# Designing a minibinder for a TlpA family disulfide reductase

The target is a TlpA family protein disulfide reductase from Candidatus Marinimicrobia, possibly a single domain of it. The site is made mostly of loops, with a few helical residues.

Target sequence: MHQVINRVLIFSIALFIFDGELFSQEKARRIQLSDIAGNRYDLERLLEKGPVLLDFWATWCNPCKEYFPHLERMHNKYEDNGLSIIGINEDGPRNKRKIRSFLRSLNISFPILIDETAEVMSDYGVYSLPTWFLIAKDGSIIKIHKGYIRGDEILLENEIRSLLFDSDDS

Starting binder, 64 residues: MSIPEEMREMIDRLEENEDYREDGEIFRLHLDFAVRDGAPRSQLEGLHDAVRDSFEEMEEDERR

Modelled complex:
């Protein structure tokens, strides 16, 4: 009785750890979009430099104005360490002027890609804004964060730092 | 009339206008998700303002 229970417990612990190692996290889907100026971006190429933070947003997204300055700070702080912060705009067509005005008012310099048809939003299963995807260099989705409350950027930055500085075994 | 019903009426009108049809389709996608998932009122109000702005722009264009 005890020996059977102990084998089941050990097997269950090993299976849990083994299952975690066997099941890779979901991989980011392909993204090929242009920014406002018409420059093309490819998520695979961005990931060659390091982790990517995708931010799904729109100009009518009331919390976006509050957290965008925090994303800009992280962009400036970690770009040279390989971080790419990429905004995916979901306003739809005819909104480039509103997008430019929003970005200018907050002095935003990280790339904003135009998901004109919402195809990328649909592929990622995004149905509320804002939504963040933190993607490791190997394309694994590490975290999905929906909504924003003040302080969420602190937790996000800790995870970004972990990806940039703690993934190196050497 | 509820905020979602008001938006649907304006979105229907946007989709009837060739120049605004794609805008209407994108707004409808956002509205359908917001209703399905029970989005907070503040998110619905932000979307409503955006729909209204596009609808008013369309009406101004139609008067020309």
């Amino acid at each position: 009785m005890h020996q059977v229970i102990n084998r089941v417990l050990i097997f269950s612990i090993a299976l849990f750890i083994f299952d975690g190692e066997l099941f890779s996290q979901e991989k980011a889907r392909r993204i090929q979009l242009s920014d406002i100026a018409g420059n093309r971006y490819d998520l695979e190429r961005l990931l060659e430099k390091g982790p990517v933070l995708l931010d799904f947003w729109a100009t009518w997204c009331n919390p976006c104005k509050e957290y965008f300055p925090h994303l800009e700070r992280m962009h400036n702080k970690y770009e040279d360490n390989g971080l790419s912060i990429i905004g995916i705009n979901e306003d739809g067509p005819r909104n480039k002027r509103k997008i430019r005005s929003f970005l200018r008012s907050l002095n935003i310099s990280f790339p904003i890609l135009i998901d004109e048809t919402a195809e990328v939003m649909s592929d990622y299963g995004v149905y509320s804004l804002p939504t963040w995807f933190l993607i490791a260099k190997d394309g694994s989705i590490i975290k999905i964060h929906k909504g924003y409350i003040r302080g969420d950027e602190i937790l996000l930055e800790n995870e970004i730092r972990s990806l940039l500085f703690d993934s190196d075994d050497s | 009339m509820s905020i979602p019903e008001e938006m649907r009426e304006m979105i229907d009108r946007l989709e009837e206008n060739e120049d605004y049809r794609e805008d209407g389709e994108i707004f409808r996608l956002h509205l359908d998700f917001a209703v399905r998932d029970g989005a907070p009122r503040s998110q619905l109000e932000g979307l409503h303002d955006a729909v209204r702005d596009s609808f008013e722009e369309m009406e101004e264009d139609e008067r020309r």

The target offers hydrophobic surface at W60, M121 and Y127, a loop spanning E90 to N95, and positive charges at R94 and K98. The binder meets these mainly with its second and third helices. All structures and binding outcomes here are computed predictions, not measurements.

Each trial makes one or two substitutions in the parent, the best design so far. Residues belong to the binder unless identified as the target's.

1. How should F33R rank against the parent in predicted binding? Far below it. F33, on helix 2, lies against target M121 and Y127, whereas the arginine variant cannot be placed reliably on the target. A long, charged side chain probably suits this hydrophobic patch poorly. F33 stays.

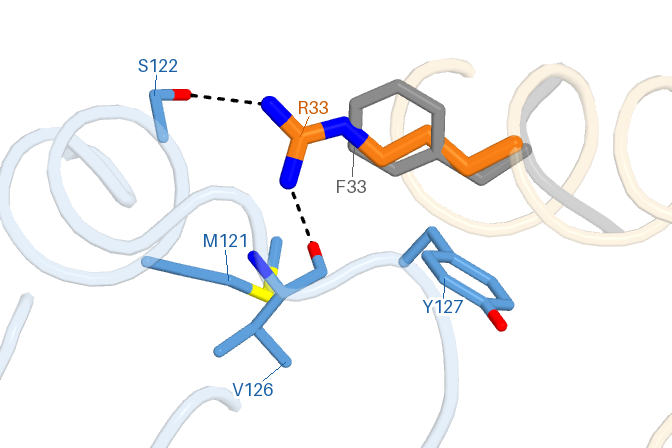
F33R beside target M121, V126 and Y127, with the old side chain gray, the new one orange and target residues blue. Dashes in these pictures mark polar contacts in a single prediction; the text follows the consensus of the predictions, so the two can differ.

2. Is any binding penalty predicted from L29F? Yes, a penalty, so L29 stays. This helix 2 leucine rests on target M121. Phenylalanine keeps that contact and reaches target S122, but the salt bridge from E57 to target R94 disappears. The larger ring may shift the binder enough to disturb pairing elsewhere.

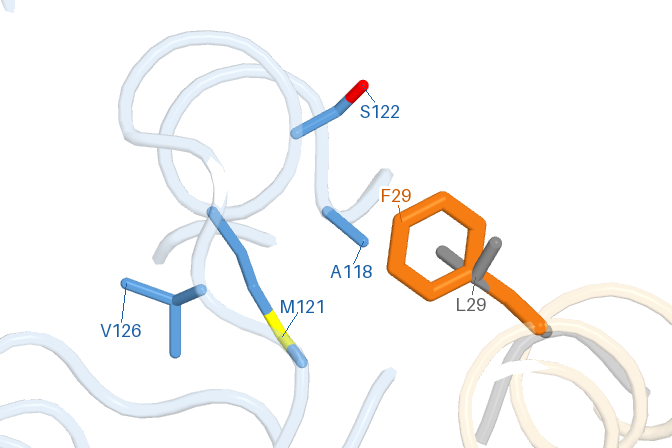
L29F with target A118, M121, S122 and V126.

3. How does D37T stack up against the parent on predicted binding? Ahead of it, and it becomes the new parent. On helix 2, D37 lies against target Y127. Threonine makes no steady contact in this model, while D23 gains a hydrogen bond to target N95. Removing a charge beside an aromatic ring may lower the cost of shedding water on binding.

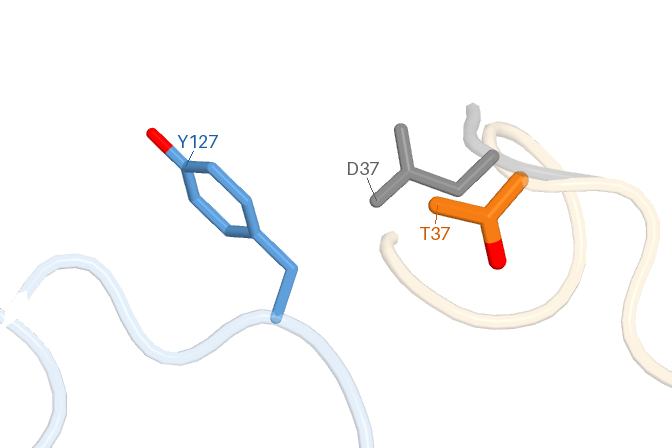
D37T beside target Y127.

4. Does A50T favor or disfavor binding? It is predicted to disfavor it strongly, and A50 stays. Both side chains meet target W60 from helix 3, and threonine adds a hydrogen bond to target K98. D23 gains a salt bridge to target R94, but Y20 and D23 lose their hydrogen bonds to that residue, and E22 leaves target P93. The extra bulk beside the tryptophan may unsettle the fit along the target loop.

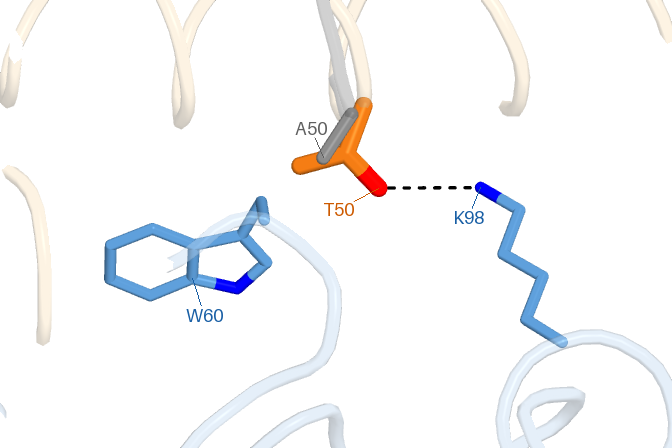
A50T with target W60 and K98.

5. Is binding expected to be tighter or looser after D19E/R36V? Neither, really, so the parent stands. In a binder loop, the backbone hydrogen bond from D19 to target R94 gives way to a glancing contact. On helix 2, R36 only brushes target Y127, and valine has no steady partner. D23 also picks up contact with target G92. Both substituted positions appear peripheral, although opposing effects could cancel.

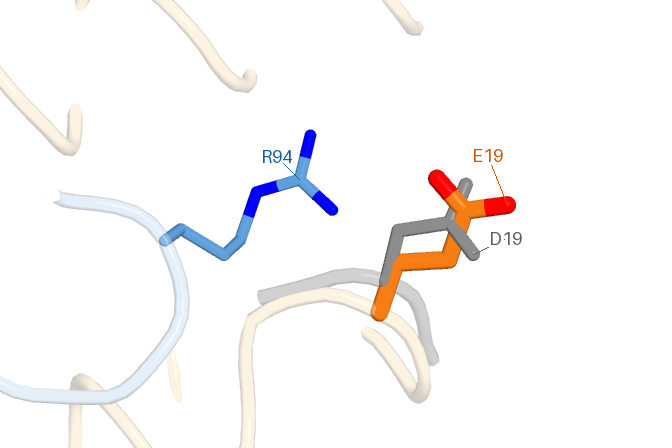
D19E beside target R94.

6. Where does F33I rank against the parent in modelled binding? Far below it, and F33 stays. Isoleucine keeps contact with target Y127 but loses target M121. The hydrogen bonds from Y20 and D23 to target R94, and from D23 to target N95, also go. A side chain that branches close to the backbone may fit awkwardly here and displace the helix.

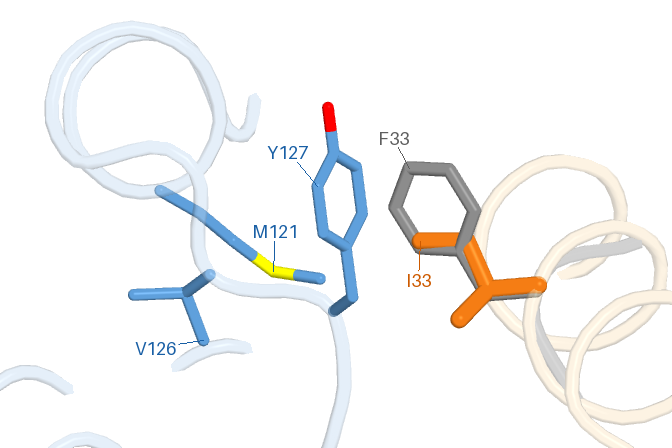
F33I with target M121, V126 and Y127.

7. Does L47V carry any predicted binding penalty? Yes, a large one, so L47 stays. Leucine and valine both touch target W60 from helix 3, and D23 gains contact with target G92, so the contacts do not explain the drop. The shorter valine may cover the tryptophan less well, and it is generally less suited to a helix.

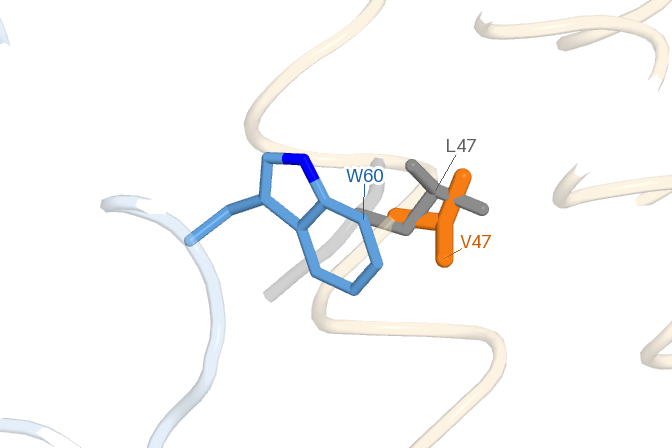
L47V beside target W60.

8. How does Y20W/D23W compare with the parent on predicted binding? It falls far behind and is dropped. Y20, in the loop before helix 2, lies against target R94 and hydrogen bonds to it. D23, on helix 2, touches target P93 and R94 and hydrogen bonds to target N95 and the R94 backbone. The variant has no dependable binding pose. Two bulky rings probably disrupt this polar network, though their effects cannot be separated.

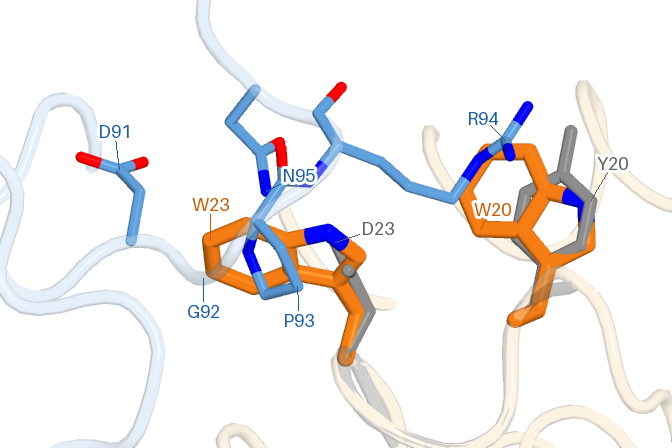
Y20W/D23W laid onto the parent's pose, with target D91 through N95.

9. Does Y20W/S54E favor or disfavor binding? The prediction is strongly unfavorable, and neither substitution is kept. W20 still rests on target R94 but lacks tyrosine's hydrogen bond. On helix 3, S54 only grazes target N95, while E54 forms a salt bridge with target K98. Meanwhile, D23 loses its hydrogen bonds to target R94 and N95, and E57 its salt bridge to target R94. These losses seem to outweigh the new charge pair, but neither substitution can be blamed alone.

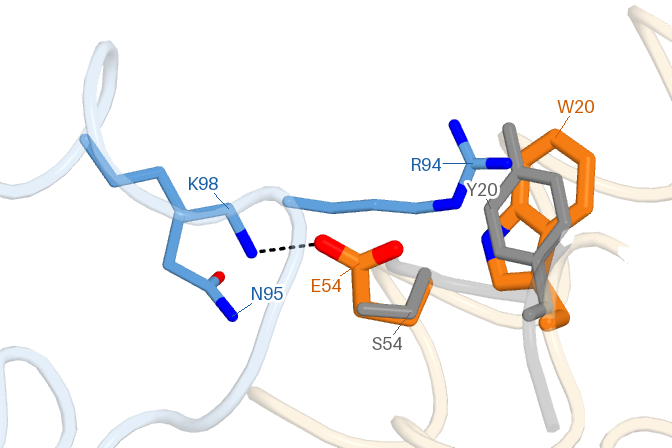
Y20W/S54E with target R94, N95 and K98.

10. Is modelled binding tighter or looser after L29V? Much looser, so L29 stays. Leucine sits against target M121, while the valine variant finds no convincing position on the target. Since the larger phenylalanine also does worse, this spot seems to suit leucine's particular reach and shape.

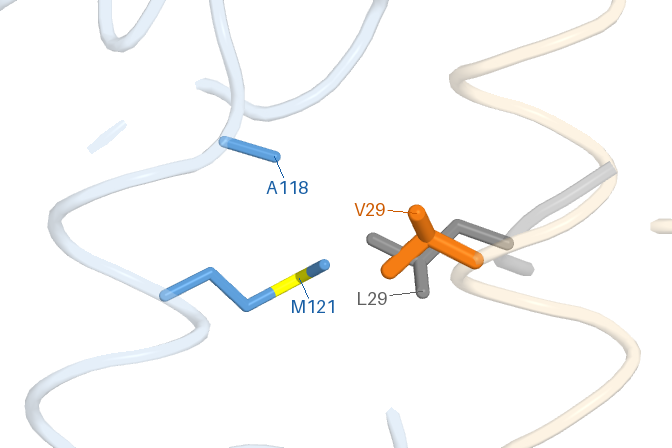
L29V with target A118 and M121.

11. How should D23Q rank against the parent in predicted binding? Above it, and it is carried forward. Glutamine keeps the contact with target P93 and the hydrogen bond to target N95. Its hydrogen bond to the target backbone moves from R94 to D91, and it lies against target G92 in place of R94. E22 loses contact with target P93. The longer, neutral amide can donate hydrogen bonds as well as accept them, which may match this loop better.

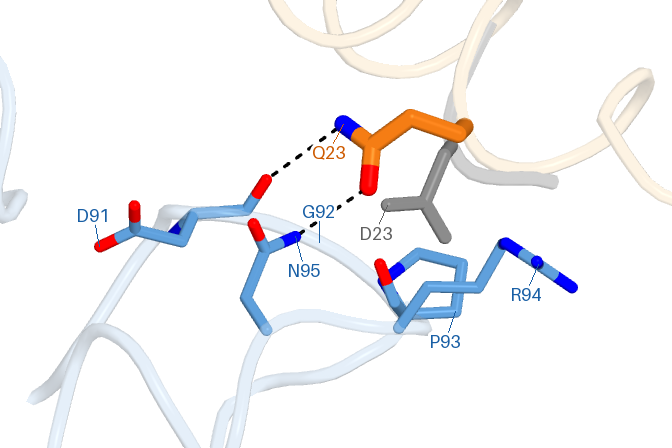
D23Q with target D91, G92, P93, R94 and N95.

12. Is any binding penalty expected from E9A/Q43M? None; the pair is a predicted bonus and joins the parent. On helix 3, Q43 only skims target W60 and L129, whereas methionine settles against target W60, C61 and P63. Neighboring S42 gains a backbone hydrogen bond to target N62. Position 9, on helix 1, has no steady target contact before or after. The flexible, hydrophobic methionine is the likelier cause, although it is not tested alone.

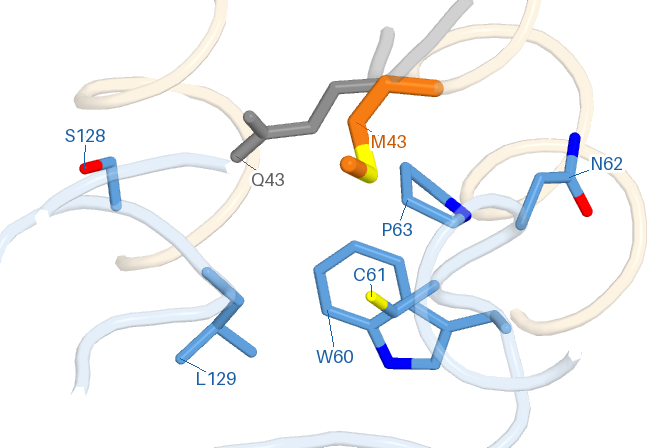
Q43M with target W60, C61, N62, P63 and L129.

13. How does E22T/F27Y stack up against the parent on computed binding? Far behind it, so the parent stands. Both positions are on helix 2, where E22 hardly reaches target P93 and F27 has no steady target partner. Even so, the variant cannot be placed with confidence. The parent's sparse contacts here do not explain the result.

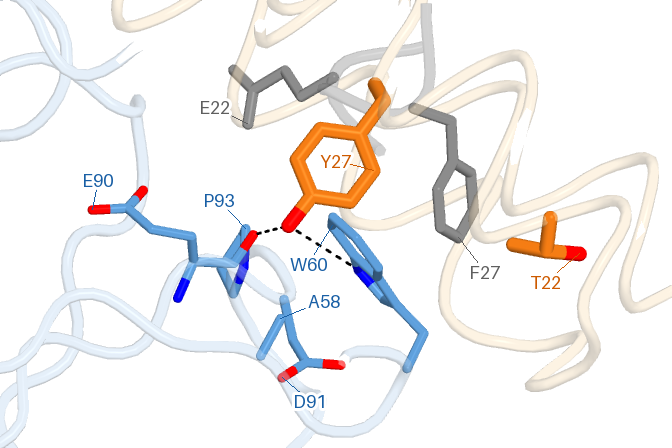
E22T/F27Y with target A58, W60, E90, D91 and P93.

14. Does G46S favor or disfavor predicted binding? It strongly disfavors it, and G46 stays. This helix 3 glycine lightly touches target W60 and N62, and with serine no reliable pose emerges. Having no side chain probably lets the helix approach so closely that even serine is too large.

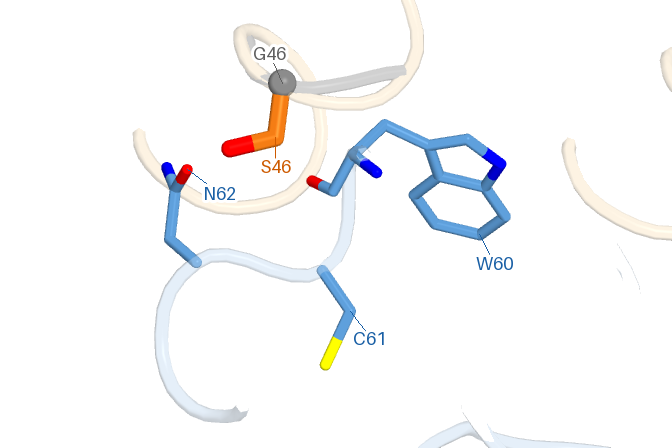
G46S laid onto the parent's pose, with target W60, C61 and N62.

15. Is predicted binding tighter or looser after F33N? Neither, really, and the parent keeps F33. Asparagine holds the contact with target Y127 and gives up target M121. Isoleucine does the same in an earlier parent and fares far worse, so that lost contact alone is unlikely to decide the outcome. The position may accept neutral side chains that, like phenylalanine and asparagine, do not branch at the first side-chain carbon.

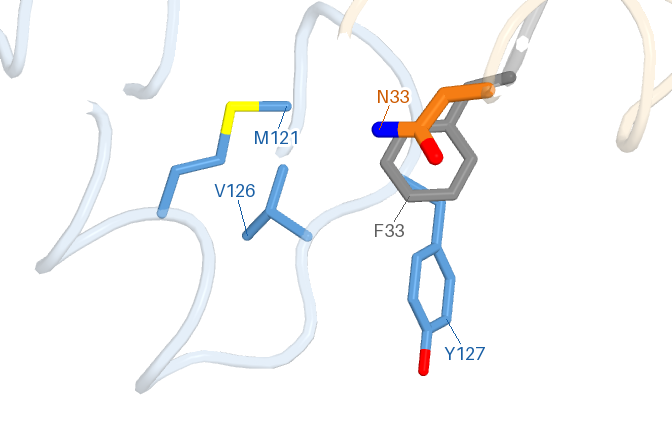
F33N with target M121, V126 and Y127.

16. Where should F27Y/G46S rank against the parent in predicted binding? Far below it, and the pair is dropped. The binder adopts a different pose. Y27 touches target P93, where F27 has no steady contact, and position 46 moves from the edge of target W60 and N62 to graze target R94 and K98. G46S is very costly alone and could account for the loss; the tyrosine does not rescue it.

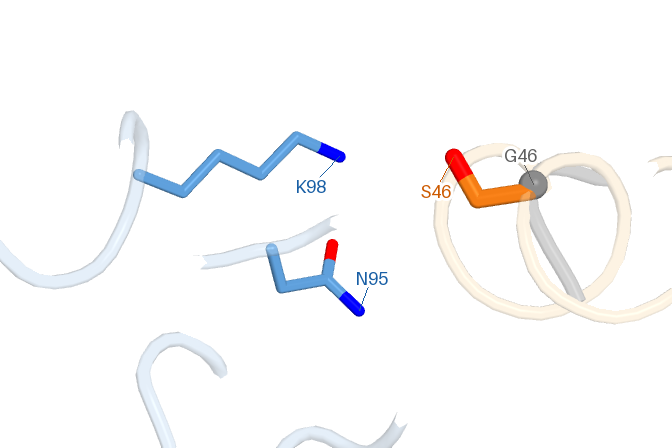
G46S with target N95 and K98, the parent laid onto the variant's pose.

17. Is there any modelled binding penalty from I26V/G46S? Yes, a heavy one, so the parent stands. On helix 2, I26 rests on target G92 and T117, while valine keeps only the latter. The pose again changes, leaving S46 in faint contact with target R94 and N95. Crowding by serine is the likely cause, so this says little about valine.

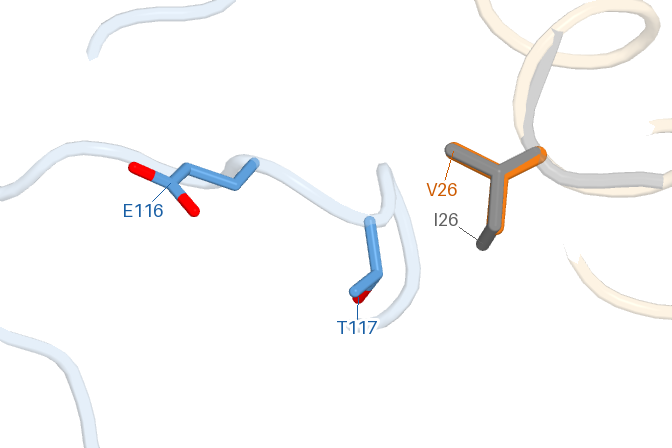
I26V with target E116 and T117, the parent laid onto the variant's pose.

18. How does I26V/F33N compare with the parent on predicted binding? Roughly level, and the parent is kept. V26 touches target G92 and T117, as isoleucine does, while N33 again retains target Y127 without M121. Since F33N alone is also level, position 26 seems to tolerate a slightly smaller hydrophobic side chain.

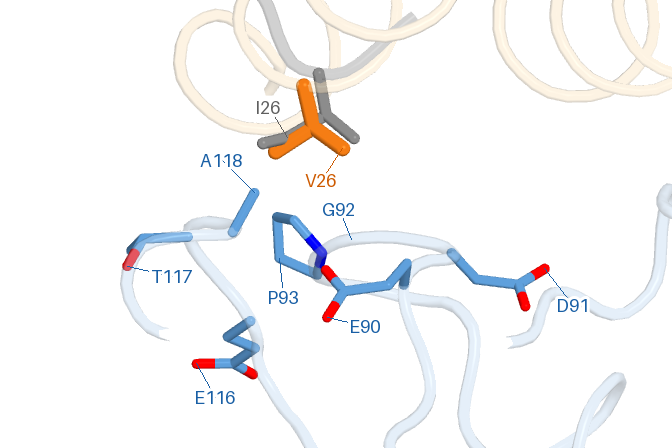
I26V with target residues including G92, P93 and T117.

The best design overall comes from trial 12 and carries E9A/D23Q/D37T/Q43M. Its predicted binding is far better than that of the starting design, and its interface is modelled with confidence.

Final binder sequence: MSIPEEMRAMIDRLEENEDYREQGEIFRLHLDFAVRTGAPRSMLEGLHDAVRDSFEEMEEDERR

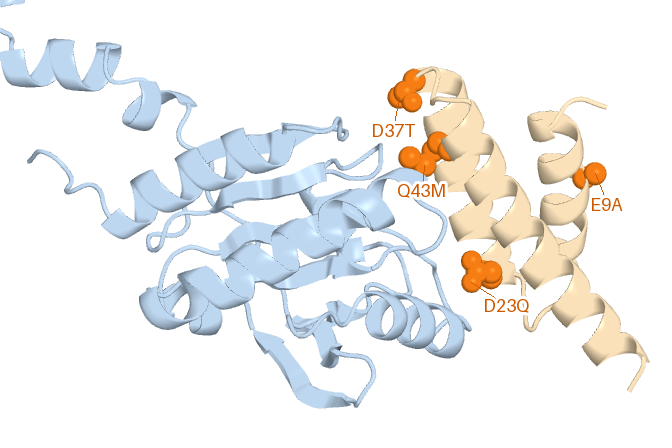
The whole final complex, with the target pale blue, the binder pale orange and side chains that differ from the start as orange spheres.

The predictions favor a close hydrophobic fit around target W60: methionine at 43, which also reaches target C61 and P63, leucine at 47, and very small residues at G46 and A50. Along helix 2 they favor leucine at 29, isoleucine or valine at 26, and phenylalanine or asparagine at 33. Neutral threonine is preferred to aspartate at 37, and it touches target Y127 in the final model.

At the target's E90 to N95 loop, the favored design supplies hydrogen bonds from glutamine at 23 and tyrosine at 20. H30 lies against target W60 and M121 and hydrogen bonds to the backbone of target E90. D53 pairs with target K98, and E57 and D61 with target R94. The histidine and these acidic residues are never varied, so their value is inferred from contacts alone.

The predictions argue against added bulk at 46 or 50, valine at 29 or 47, phenylalanine at 29, and arginine or isoleucine at 33. They also disfavor the pairs Y20W/D23W, Y20W/S54E and E22T/F27Y. On this target, an added hydrogen bond or salt bridge is not expected to help if it costs the fit along the loop.